The target is a CarD family transcriptional regulator from an Eubacteriaceae bacterium. The site is a largely helical surface, where aromatic and aliphatic side chains lie among lysines, bordered by strands and loops.

Target sequence: MYKVGEMVVHPLYGAGIINSITIDNMYELKLDSGRMVMSVPIDSAEQVGLRKVHTSAEINVLLDKIKADSREIDLNWSKRYKDNLEKIKSGKLLLVSQVVTDLIKIDRSKGLSTGEKKMLNNAKKILVSEVACVKELCEKDAEKLIYSIIKTN

The starting design is a 71-residue minibinder: MDEDYEEVRRLYEEEVEKYDLFEGLSEEDFRDIYDEAKEGGLSLEEIAEYLIDLVRFQLGVDENGTYARLQ

Predicted structure:
């Protein structure tokens, strides 16, 4: 059970804070730097996929994996979009980071389609918000860090 | 004249209408994404779900915690 003031991660909207707990047993979450307010029943929090932020050590491992990434990007557009949607919906930060990595590499190479831009923006928000939270960076600096470690080739 | 486009738009709007007070994709973005997905070989149902998922990723202000779709 989370406490008021505790930092949590929503699997699709990123890191946020438990702003209050209502009398009808709802968490009131503030997400997206306070731009999003969401109510989640306490009894549903696990099914929704709410979790504590990762530790600093876990985030460092993740950043090392992003830096070392050597996976090939699938050239089949329809297969790639389906895989990316599934990864984002999984709520697993490593899989979300793979979406971010792939789309940034595609953007550097040839640019992104309209749908890919929107997908990157959302996946990046999830990743950047948690990295910023854990590393105690502003989101702009966390974003710069992530872009700097992704290989250019 | 594009019956496939109108069917996808109908499916999309039927779902997005449930997200009270939120603006969906702009008409330009909707058309671009539809064309990209159609050229990419998606079925009409897949295109509609893709468009809906992209909107869900952007929504938040009126969303009350039930929109996390977990696999």
């Amino acid at each position: 059970m989370y406490k008021v003031g505790e930092m949590v991660v929503h699997p699709l909207y990123g890191a946020g804070i438990i702003n209050s707990i209502t009398i009808d047993n709802m968490y009131e979450l503030k997400l997206d730097s306070g731009r999003m307010v969401m109510s989640v029943p306490i009894d549903s929090a696990e099914q929704v996929g709410l979790r504590k932020v990762h530790t600093s050590a876990e985030i460092n491992v993740l950043l090392d994996k992003i830096k070392a990434d050597s996976r090939e990007i699938d050239l089949n557009w329809s297969k790639r979009y389906k895989d990316n949607l599934e990864k984002i919906k999984s709520g697993k930060l490593l899989l979300v980071s793979q979406v971010v990595t792939d789309l940034i590499k595609i953007d550097r190479s040839k640019g992104l389609s309209t749908g890919e831009k929107k997908m990157l923006n959302n996946a990046k928000k999830i990743l950047v918000s948690e990295v910023a939270c854990v590393k105690e960076l502003c989101e702009k600096d966390a974003e710069k860090l992530i872009y700097s470690i992704i290989k250019t080739n | 004249m594009d019956e496939d486009y109108e069917e996808v738009r109908r499916l999309y709007e039927e779902e997005v209408e449930k997200y009270d007070l939120f603006e969906g994709l702009s008409e330009e973005d909707f058309r671009d994404i539809y064309d990209e997905a159609k050229e990419g070989g998606l079925s009409l149902e897949e295109i509609a779900e893709y468009l809906i998922d992209l909107v869900r990723f952007q929504l938040g202000v009126d969303e009350n915690g039930t929109y996390a779709r977990l696999q």

Every structure and outcome here is a computational prediction, and none has been measured in the laboratory. Each mutant is built from the current lead, the best design so far, and compared with it. Mutated residues always belong to the binder, and the partners they touch belong to the target.

What happens with Glu46Val, which removes a salt bridge between the binder's third helix and the target's Lys82? The mutation is predicted to diminish binding, so the starting design stays. Valine still touches Lys82 but cannot pair with its charge, which is the likely cost.

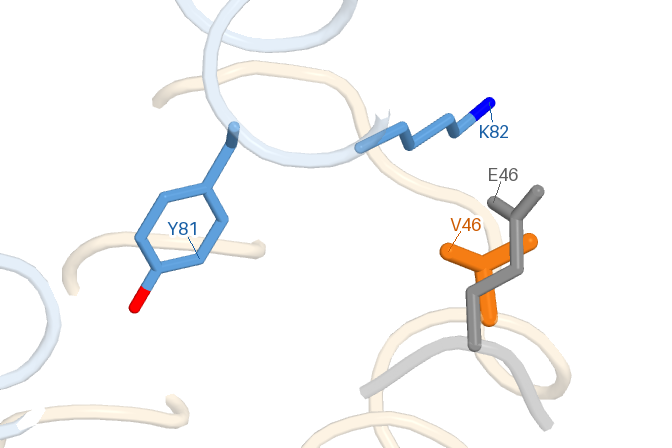
Glu46Val beside the target's Tyr81 and Lys82, with the old side chain gray, the new one orange and target residues blue. These views use one predicted model apiece and draw its polar contacts as dashes; the description keeps to bonds found in a majority of the models.

And Glu49Gln, which neutralizes a salt bridge from the same helix to the target's Lys89? Predicted affinity increases, and this mutant becomes the current lead. Gln49 has no lasting partner, but the backbones of the binder's Leu54, Leu59 and Asn64 gain hydrogen bonds to the target's Asn122, Tyr13 and Ser44, respectively. The benefit may come from this resettling, since the local contacts do not explain it.

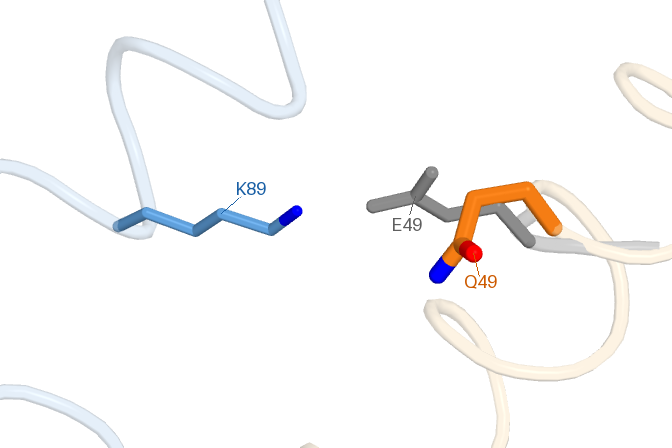
Glu49Gln with the target's Lys89.

How does Ala37Trp/Tyr50Glu/Gln71Met fare? Ala37, in the second helix, grazes the target's Trp77; Tyr50 rests against Trp77, Tyr81 and Leu85; and the terminal Gln71 touches Arg35 and Val37, pairing backbones with the former. The predicted effect is strongly negative, and the binder can no longer be placed reliably. A charge in that hydrophobic patch is a plausible cause, though crowding by the new tryptophan could contribute.

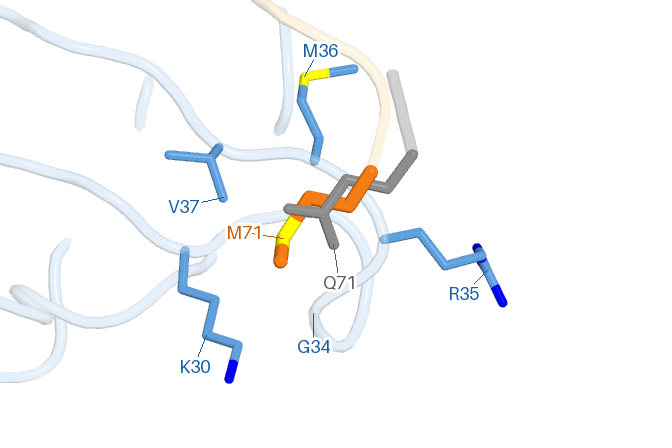
Gln71Met near the target's Lys30, Gly34, Arg35, Met36 and Val37.

What does Thr66Asn/Tyr67Arg do in the binder's tail, where Thr66 touches the target's Val40 and Tyr67 pairs backbones with Ser39? It is predicted to boost binding greatly, and both mutations are carried forward. Asn66 has no steady partner and Arg67 only brushes Tyr13 and Met38. The binder's Ala68 backbone now bonds to Tyr13, while the backbone bonds gained with Glu49Gln disappear. A better-seated tail may be the reason, but neither mutation can be credited alone.

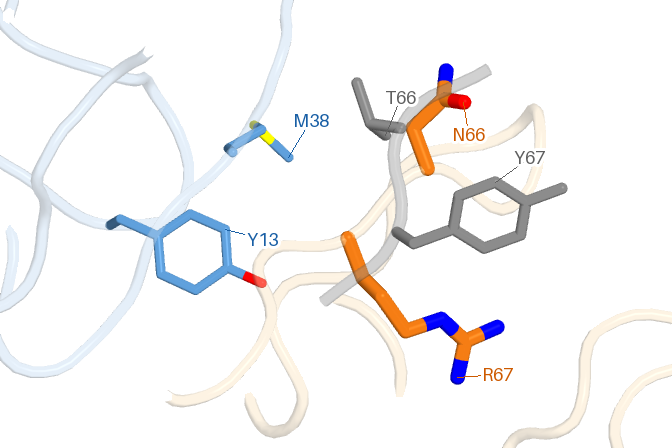
Thr66Asn/Tyr67Arg near the target's Tyr13 and Met38, with the old binder laid onto the new pose.

What about Glu36Lys/Arg67Ser? Glu36, in the second helix, hydrogen bonds to the target's Ser113 and the backbone of Thr114 and Gly115, while Arg67 lightly touches Tyr13 and Met38. Predicted affinity decreases sharply. Ser67 keeps those light contacts, but Lys36 merely leans on Trp77. The lost hydrogen bonds are the likelier cause: a carboxylate can accept them from backbone amides at the start of a helix, and lysine cannot.

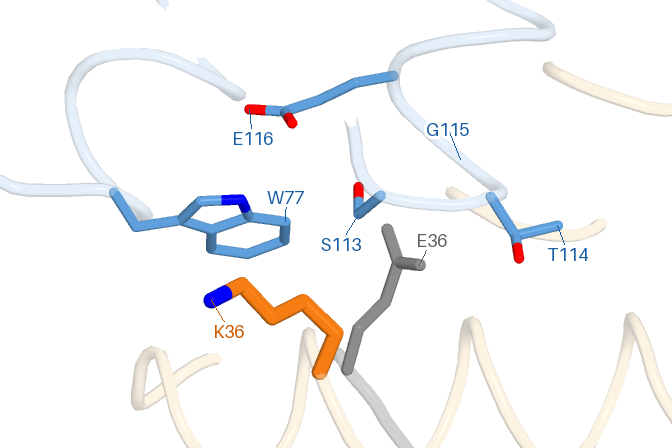
Glu36Lys with the target's Trp77, Ser113, Thr114, Gly115 and Glu116.

How does the third helix respond to Leu51Gln/Asp53Phe/Gln58Glu? Leu51 has no regular partner, Asp53 touches the target's Leu85 and forms a salt bridge with Lys89, and Gln58 skims Lys118 and Asn122. The combination is predicted to be advantageous and becomes the current lead. Gln51 remains unpartnered, Phe53 lies against Leu85 and Ile88, and Glu58 pairs with Lys118. The binder's Phe57 leaves Leu85 and reaches Ala123 and Ile126. Added hydrophobic contact and the new charge pair may both help.

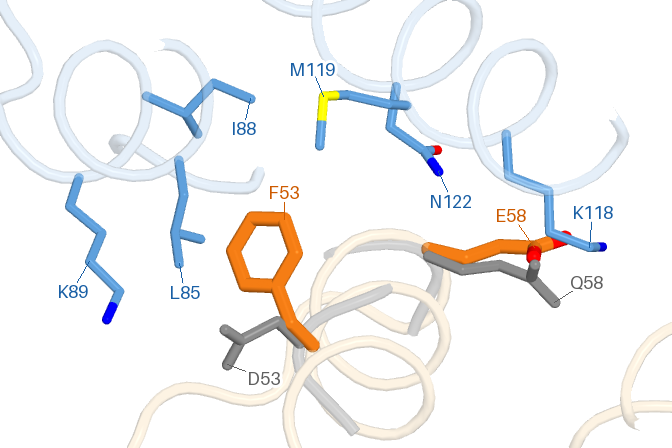
Asp53Phe and Gln58Glu among the target's Leu85, Ile88, Lys89, Lys118, Met119 and Asn122.

What follows from Leu25Ala/Ala37Met/Phe57Tyr? The binder's loop residue Leu25 touches the target's Lys118, Ala37 touches Trp77, and Phe57 nestles among Leu12, Ile88, Asn122, Ala123 and Ile126. This mutant is predicted to be very damaging. Ala25 loses its partner, Met37 extends to Tyr81, and Tyr57 touches only Asn122 and Lys125. The added hydroxyl probably suits the largely nonpolar pocket poorly, although its effect is not isolated.

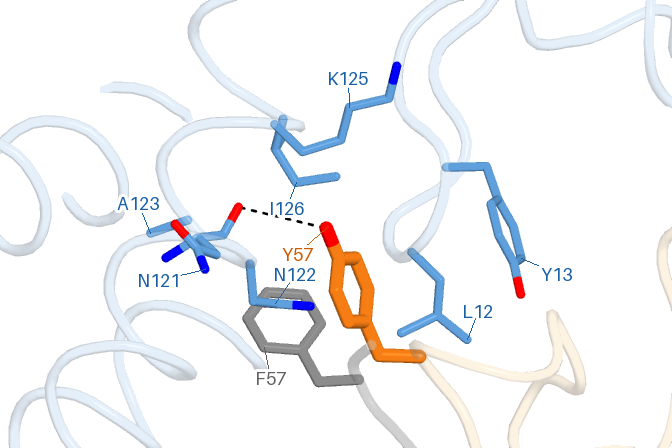
Phe57Tyr with the target's Leu12, Tyr13, Asn121, Asn122, Ala123, Lys125 and Ile126.

What comes of Arg69Gly, at a tail residue that both lies against the target's Val37 and pairs backbones with it? Predicted affinity decreases steeply. The backbone bond survives, but the packing goes, as does the salt bridge from the binder's Glu63 to the target's Lys89. Glycine offers no side chain to cover the valine, and its flexibility may loosen the tail.

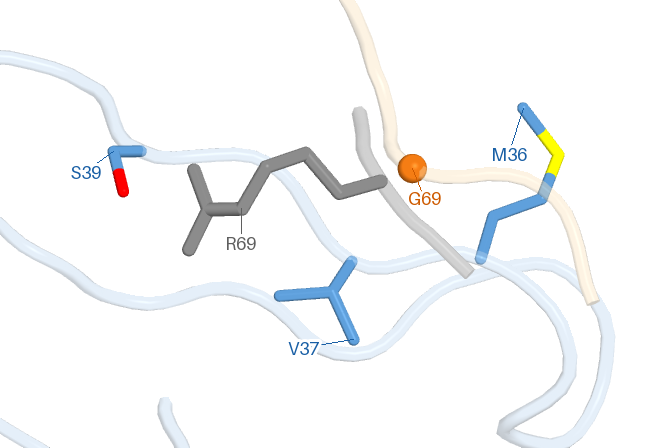
Arg69Gly beside the target's Met36, Val37 and Ser39.

Where does Tyr50Arg/Phe53Val/Gly60Ser take the design? Tyr50 contacts the target's Trp77, Tyr81 and Gly115, Phe53 covers Leu85 and Ile88, and the backbone of Gly60, in the following loop, bonds to Tyr13. The mutations are predicted to diminish binding severely, leaving no dependable model of the complex. Removing both rings probably undermines the hydrophobic center of the interface, though Ser60 may share the blame.

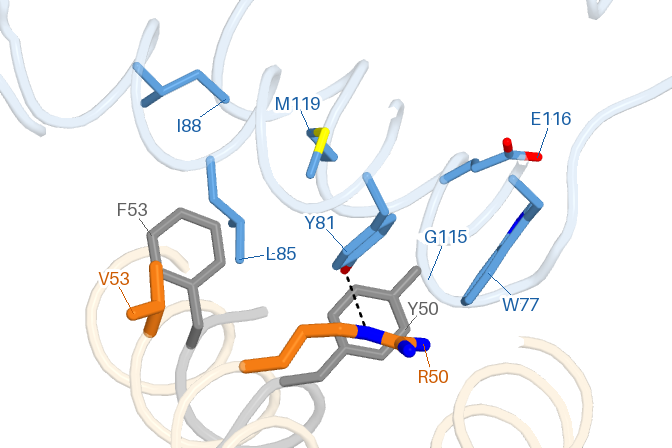
Tyr50Arg and Phe53Val near the target's Trp77, Tyr81, Leu85, Ile88, Gly115, Glu116 and Met119.

What is the effect of Asp29Leu/Leu42Ile/Glu63Asp? Asp29, in the second helix, touches the target's Thr114 and pairs with Lys118. In the binder's loops, Leu42 sits against Trp77 and Tyr81, and Glu63 pairs with Lys89. The predicted effect is heavily negative. Ile42 adds contacts with Ser78 and Lys82, but Leu29 only rests on Lys118 and the shorter Asp63 finds no stable partner. The broken salt bridges are a reasonable suspect.

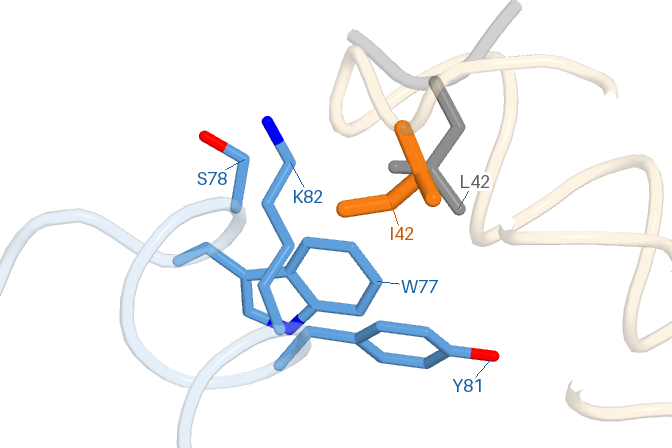
Leu42Ile with the target's Trp77, Ser78, Tyr81 and Lys82.

How about Glu36Asp/Gly60Ile/Leu70Tyr? Glu36 now hydrogen bonds to the target's Trp77, Ser113 and Gly115, despite the like charge of nearby Glu116. The Gly60 backbone bonds to Tyr13, and Leu70 lies on Met36. Predicted affinity decreases greatly, and the binder shifts on the target. Asp36 and Ile60 touch Trp77 and Tyr13, respectively, without hydrogen bonds, and Tyr70 loses contact. Aspartate may be too short to do glutamate's job, though any of the mutations could drive the shift.

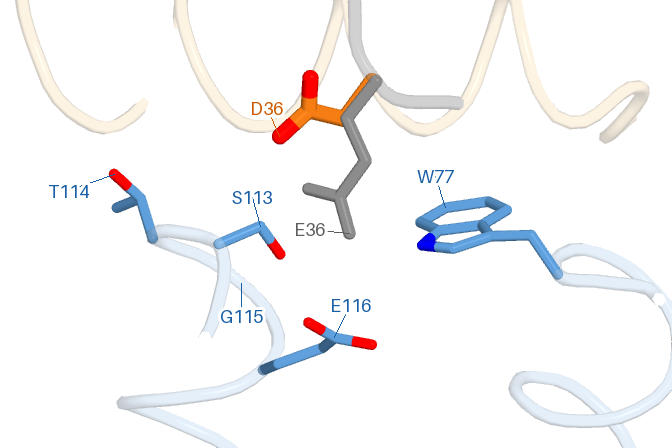
Glu36Asp with the target's Trp77, Ser113, Thr114, Gly115 and Glu116.

What does Glu46Tyr/Phe53Ser/Phe57His do, given that Glu46 pairs with the target's Lys82, Phe53 covers Leu85 and Ile88, and Phe57 fills the adjoining pocket? It is predicted to be damaging. Tyr46 touches Lys82 without a salt bridge, Ser53 lets go of Ile88, and His57 no longer reaches Ala123 or Ile126. Smaller, more polar side chains seem to cover this surface less well, and the lost charge pair echoes Glu46Val.

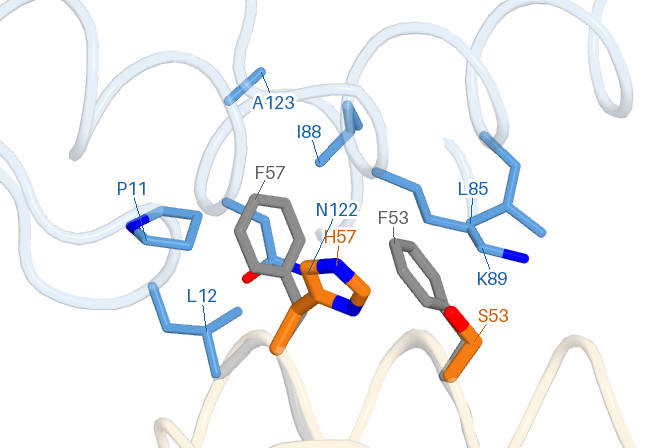
Phe53Ser and Phe57His near the target's Pro11, Leu12, Leu85, Ile88, Lys89, Asn122 and Ala123.

And Gly40Gln/Phe53Tyr/Leu70Phe? Gly40, in the second helix, just grazes the target's Trp77 and Ser78, Phe53 contacts Leu85 and Ile88, and Leu70 touches Met36. These mutations are predicted to diminish binding substantially. Gln40 meets Trp77 and Phe70 stays on Met36, but Tyr53 loses Ile88, and the binder's Glu63 parts from Lys89. The hydroxyl may be unwelcome on this nonpolar patch, though the contacts do not single out a cause.

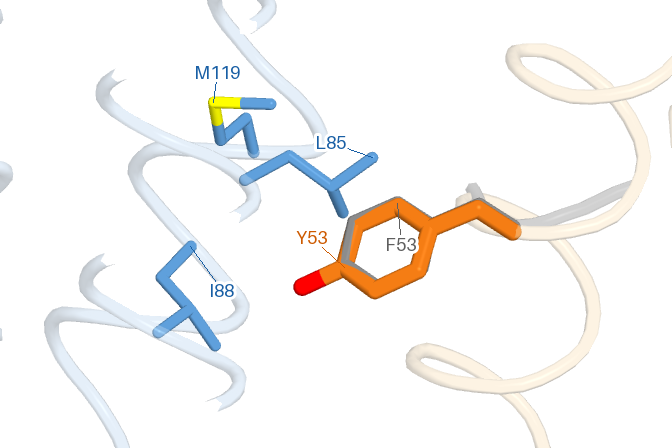
Phe53Tyr with the target's Leu85, Ile88 and Met119.

What happens with Tyr50Phe/Ala68His? Tyr50 lies against the target's Trp77, Tyr81 and Gly115, while Ala68 tucks among Tyr13, Met36 and Met38, its backbone bonded to Tyr13. The predicted effect is markedly negative. Phe50 gives up Trp77 and gains Leu85 and Met119. His68 loses Tyr13 and pairs backbones with Val37. Histidine may be too bulky for alanine's niche, but the missing tyrosine hydroxyl could matter too.

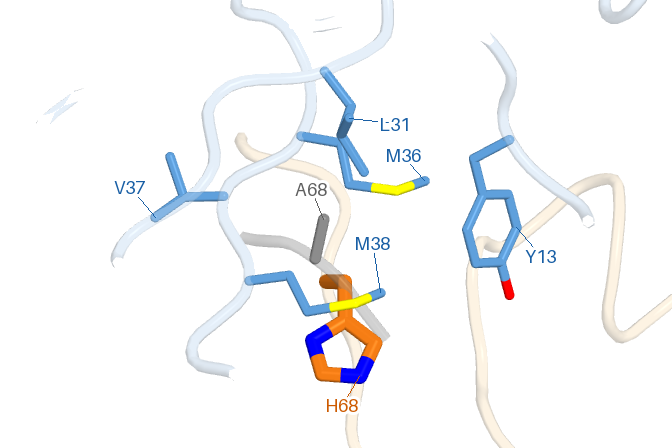
Ala68His among the target's Tyr13, Leu31, Met36, Val37 and Met38.

How does Ala37Gly/Phe57Tyr/Leu70Ile compare, with Ala37 on the target's Trp77, Phe57 in the pocket by Ile88 and Ile126, and Leu70 on Met36? Predicted affinity decreases. Gly37 hardly meets Trp77, and Ile70 only skims Arg35. Tyr57 touches Leu12, Tyr13 and Asn122, but again loses Ile88, Ala123 and Ile126. That repetition suggests the pocket prefers phenylalanine, although the other mutations also give up packing.

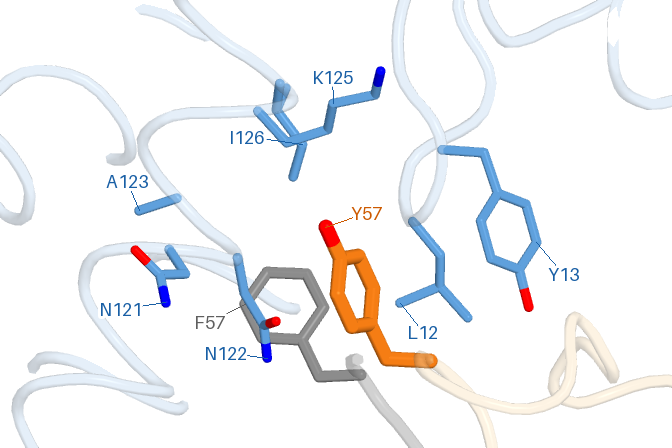
Phe57Tyr with the target's Leu12, Tyr13, Asn121, Asn122, Ala123, Lys125 and Ile126.

What about Leu42Ile/Glu63Arg, where Leu42 touches the target's Trp77 and Tyr81 and Glu63 pairs with Lys89? The mutant is predicted to be highly damaging. Ile42 again adds Ser78 and Lys82, while the binder's Ala37 and Tyr50 lose Trp77. Arg63 bonds to the backbone of the target's Gln47 and cannot replace the salt bridge. Both mutants containing Ile42 also break that bridge, so the isoleucine and the lost charge pair cannot be judged separately.

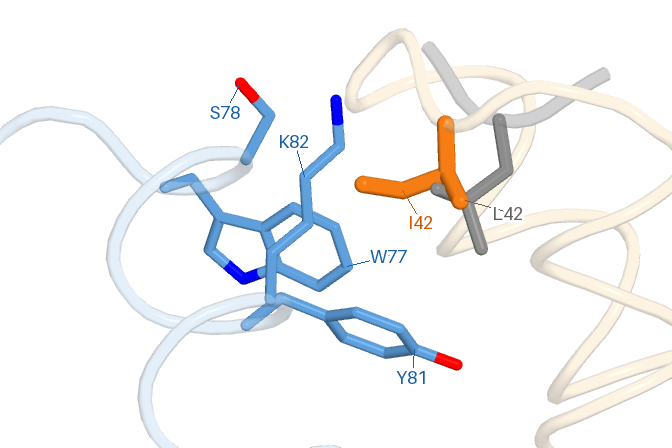
Leu42Ile with the target's Trp77, Ser78, Tyr81 and Lys82.

The best design overall carries Glu49Gln/Leu51Gln/Asp53Phe/Gln58Glu/Thr66Asn/Tyr67Arg. Its predicted binding is far better than that of the starting design, and its interface is modelled with confidence.

Final sequence: MDEDYEEVRRLYEEEVEKYDLFEGLSEEDFRDIYDEAKEGGLSLEEIAQYQIFLVRFELGVDENGNRARLQ

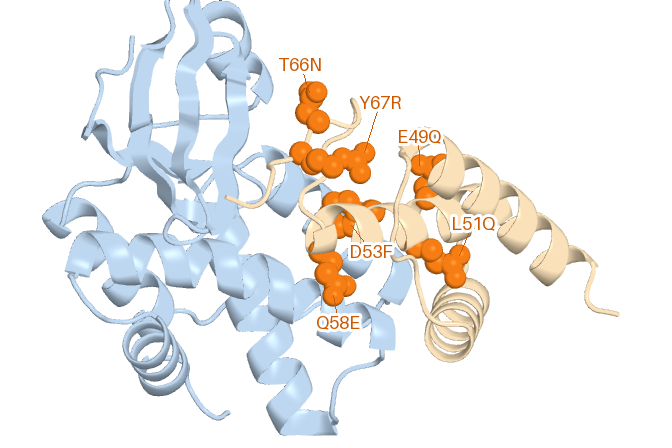
The whole final complex, with the target pale blue, the binder pale orange and side chains that differ from the start as orange spheres.

What, then, does this target want from a binder? The predictions favor an aromatic center on the third helix: Tyr50 against the target's Trp77 and Tyr81, Phe53 over Leu85 and Ile88, and Phe57 reaching Ala123 and Ile126. Around it they favor acidic side chains, with the binder's Asp29 and Glu58 facing the target's Lys118, Glu46 facing Lys82 and Glu63 facing Lys89. The binder's Glu36 supplies a long hydrogen bond acceptor for the target's Ser113 and Gly115. Not every salt bridge is needed, since neutral glutamine is preferred at binder position 49.

In the tail, the predictions favor Asn66 and Arg67 together, a small Ala68 by the target's Tyr13, Arg69 along Val37 and Leu70 on Met36. They argue against glycine at binder position 69 and against losing the charge at 46. More tentatively, because these mutations come in groups, they argue against charge at 50, smaller or more polar side chains at 53 and 57, and shortening or reversing the glutamates at 36 and 63.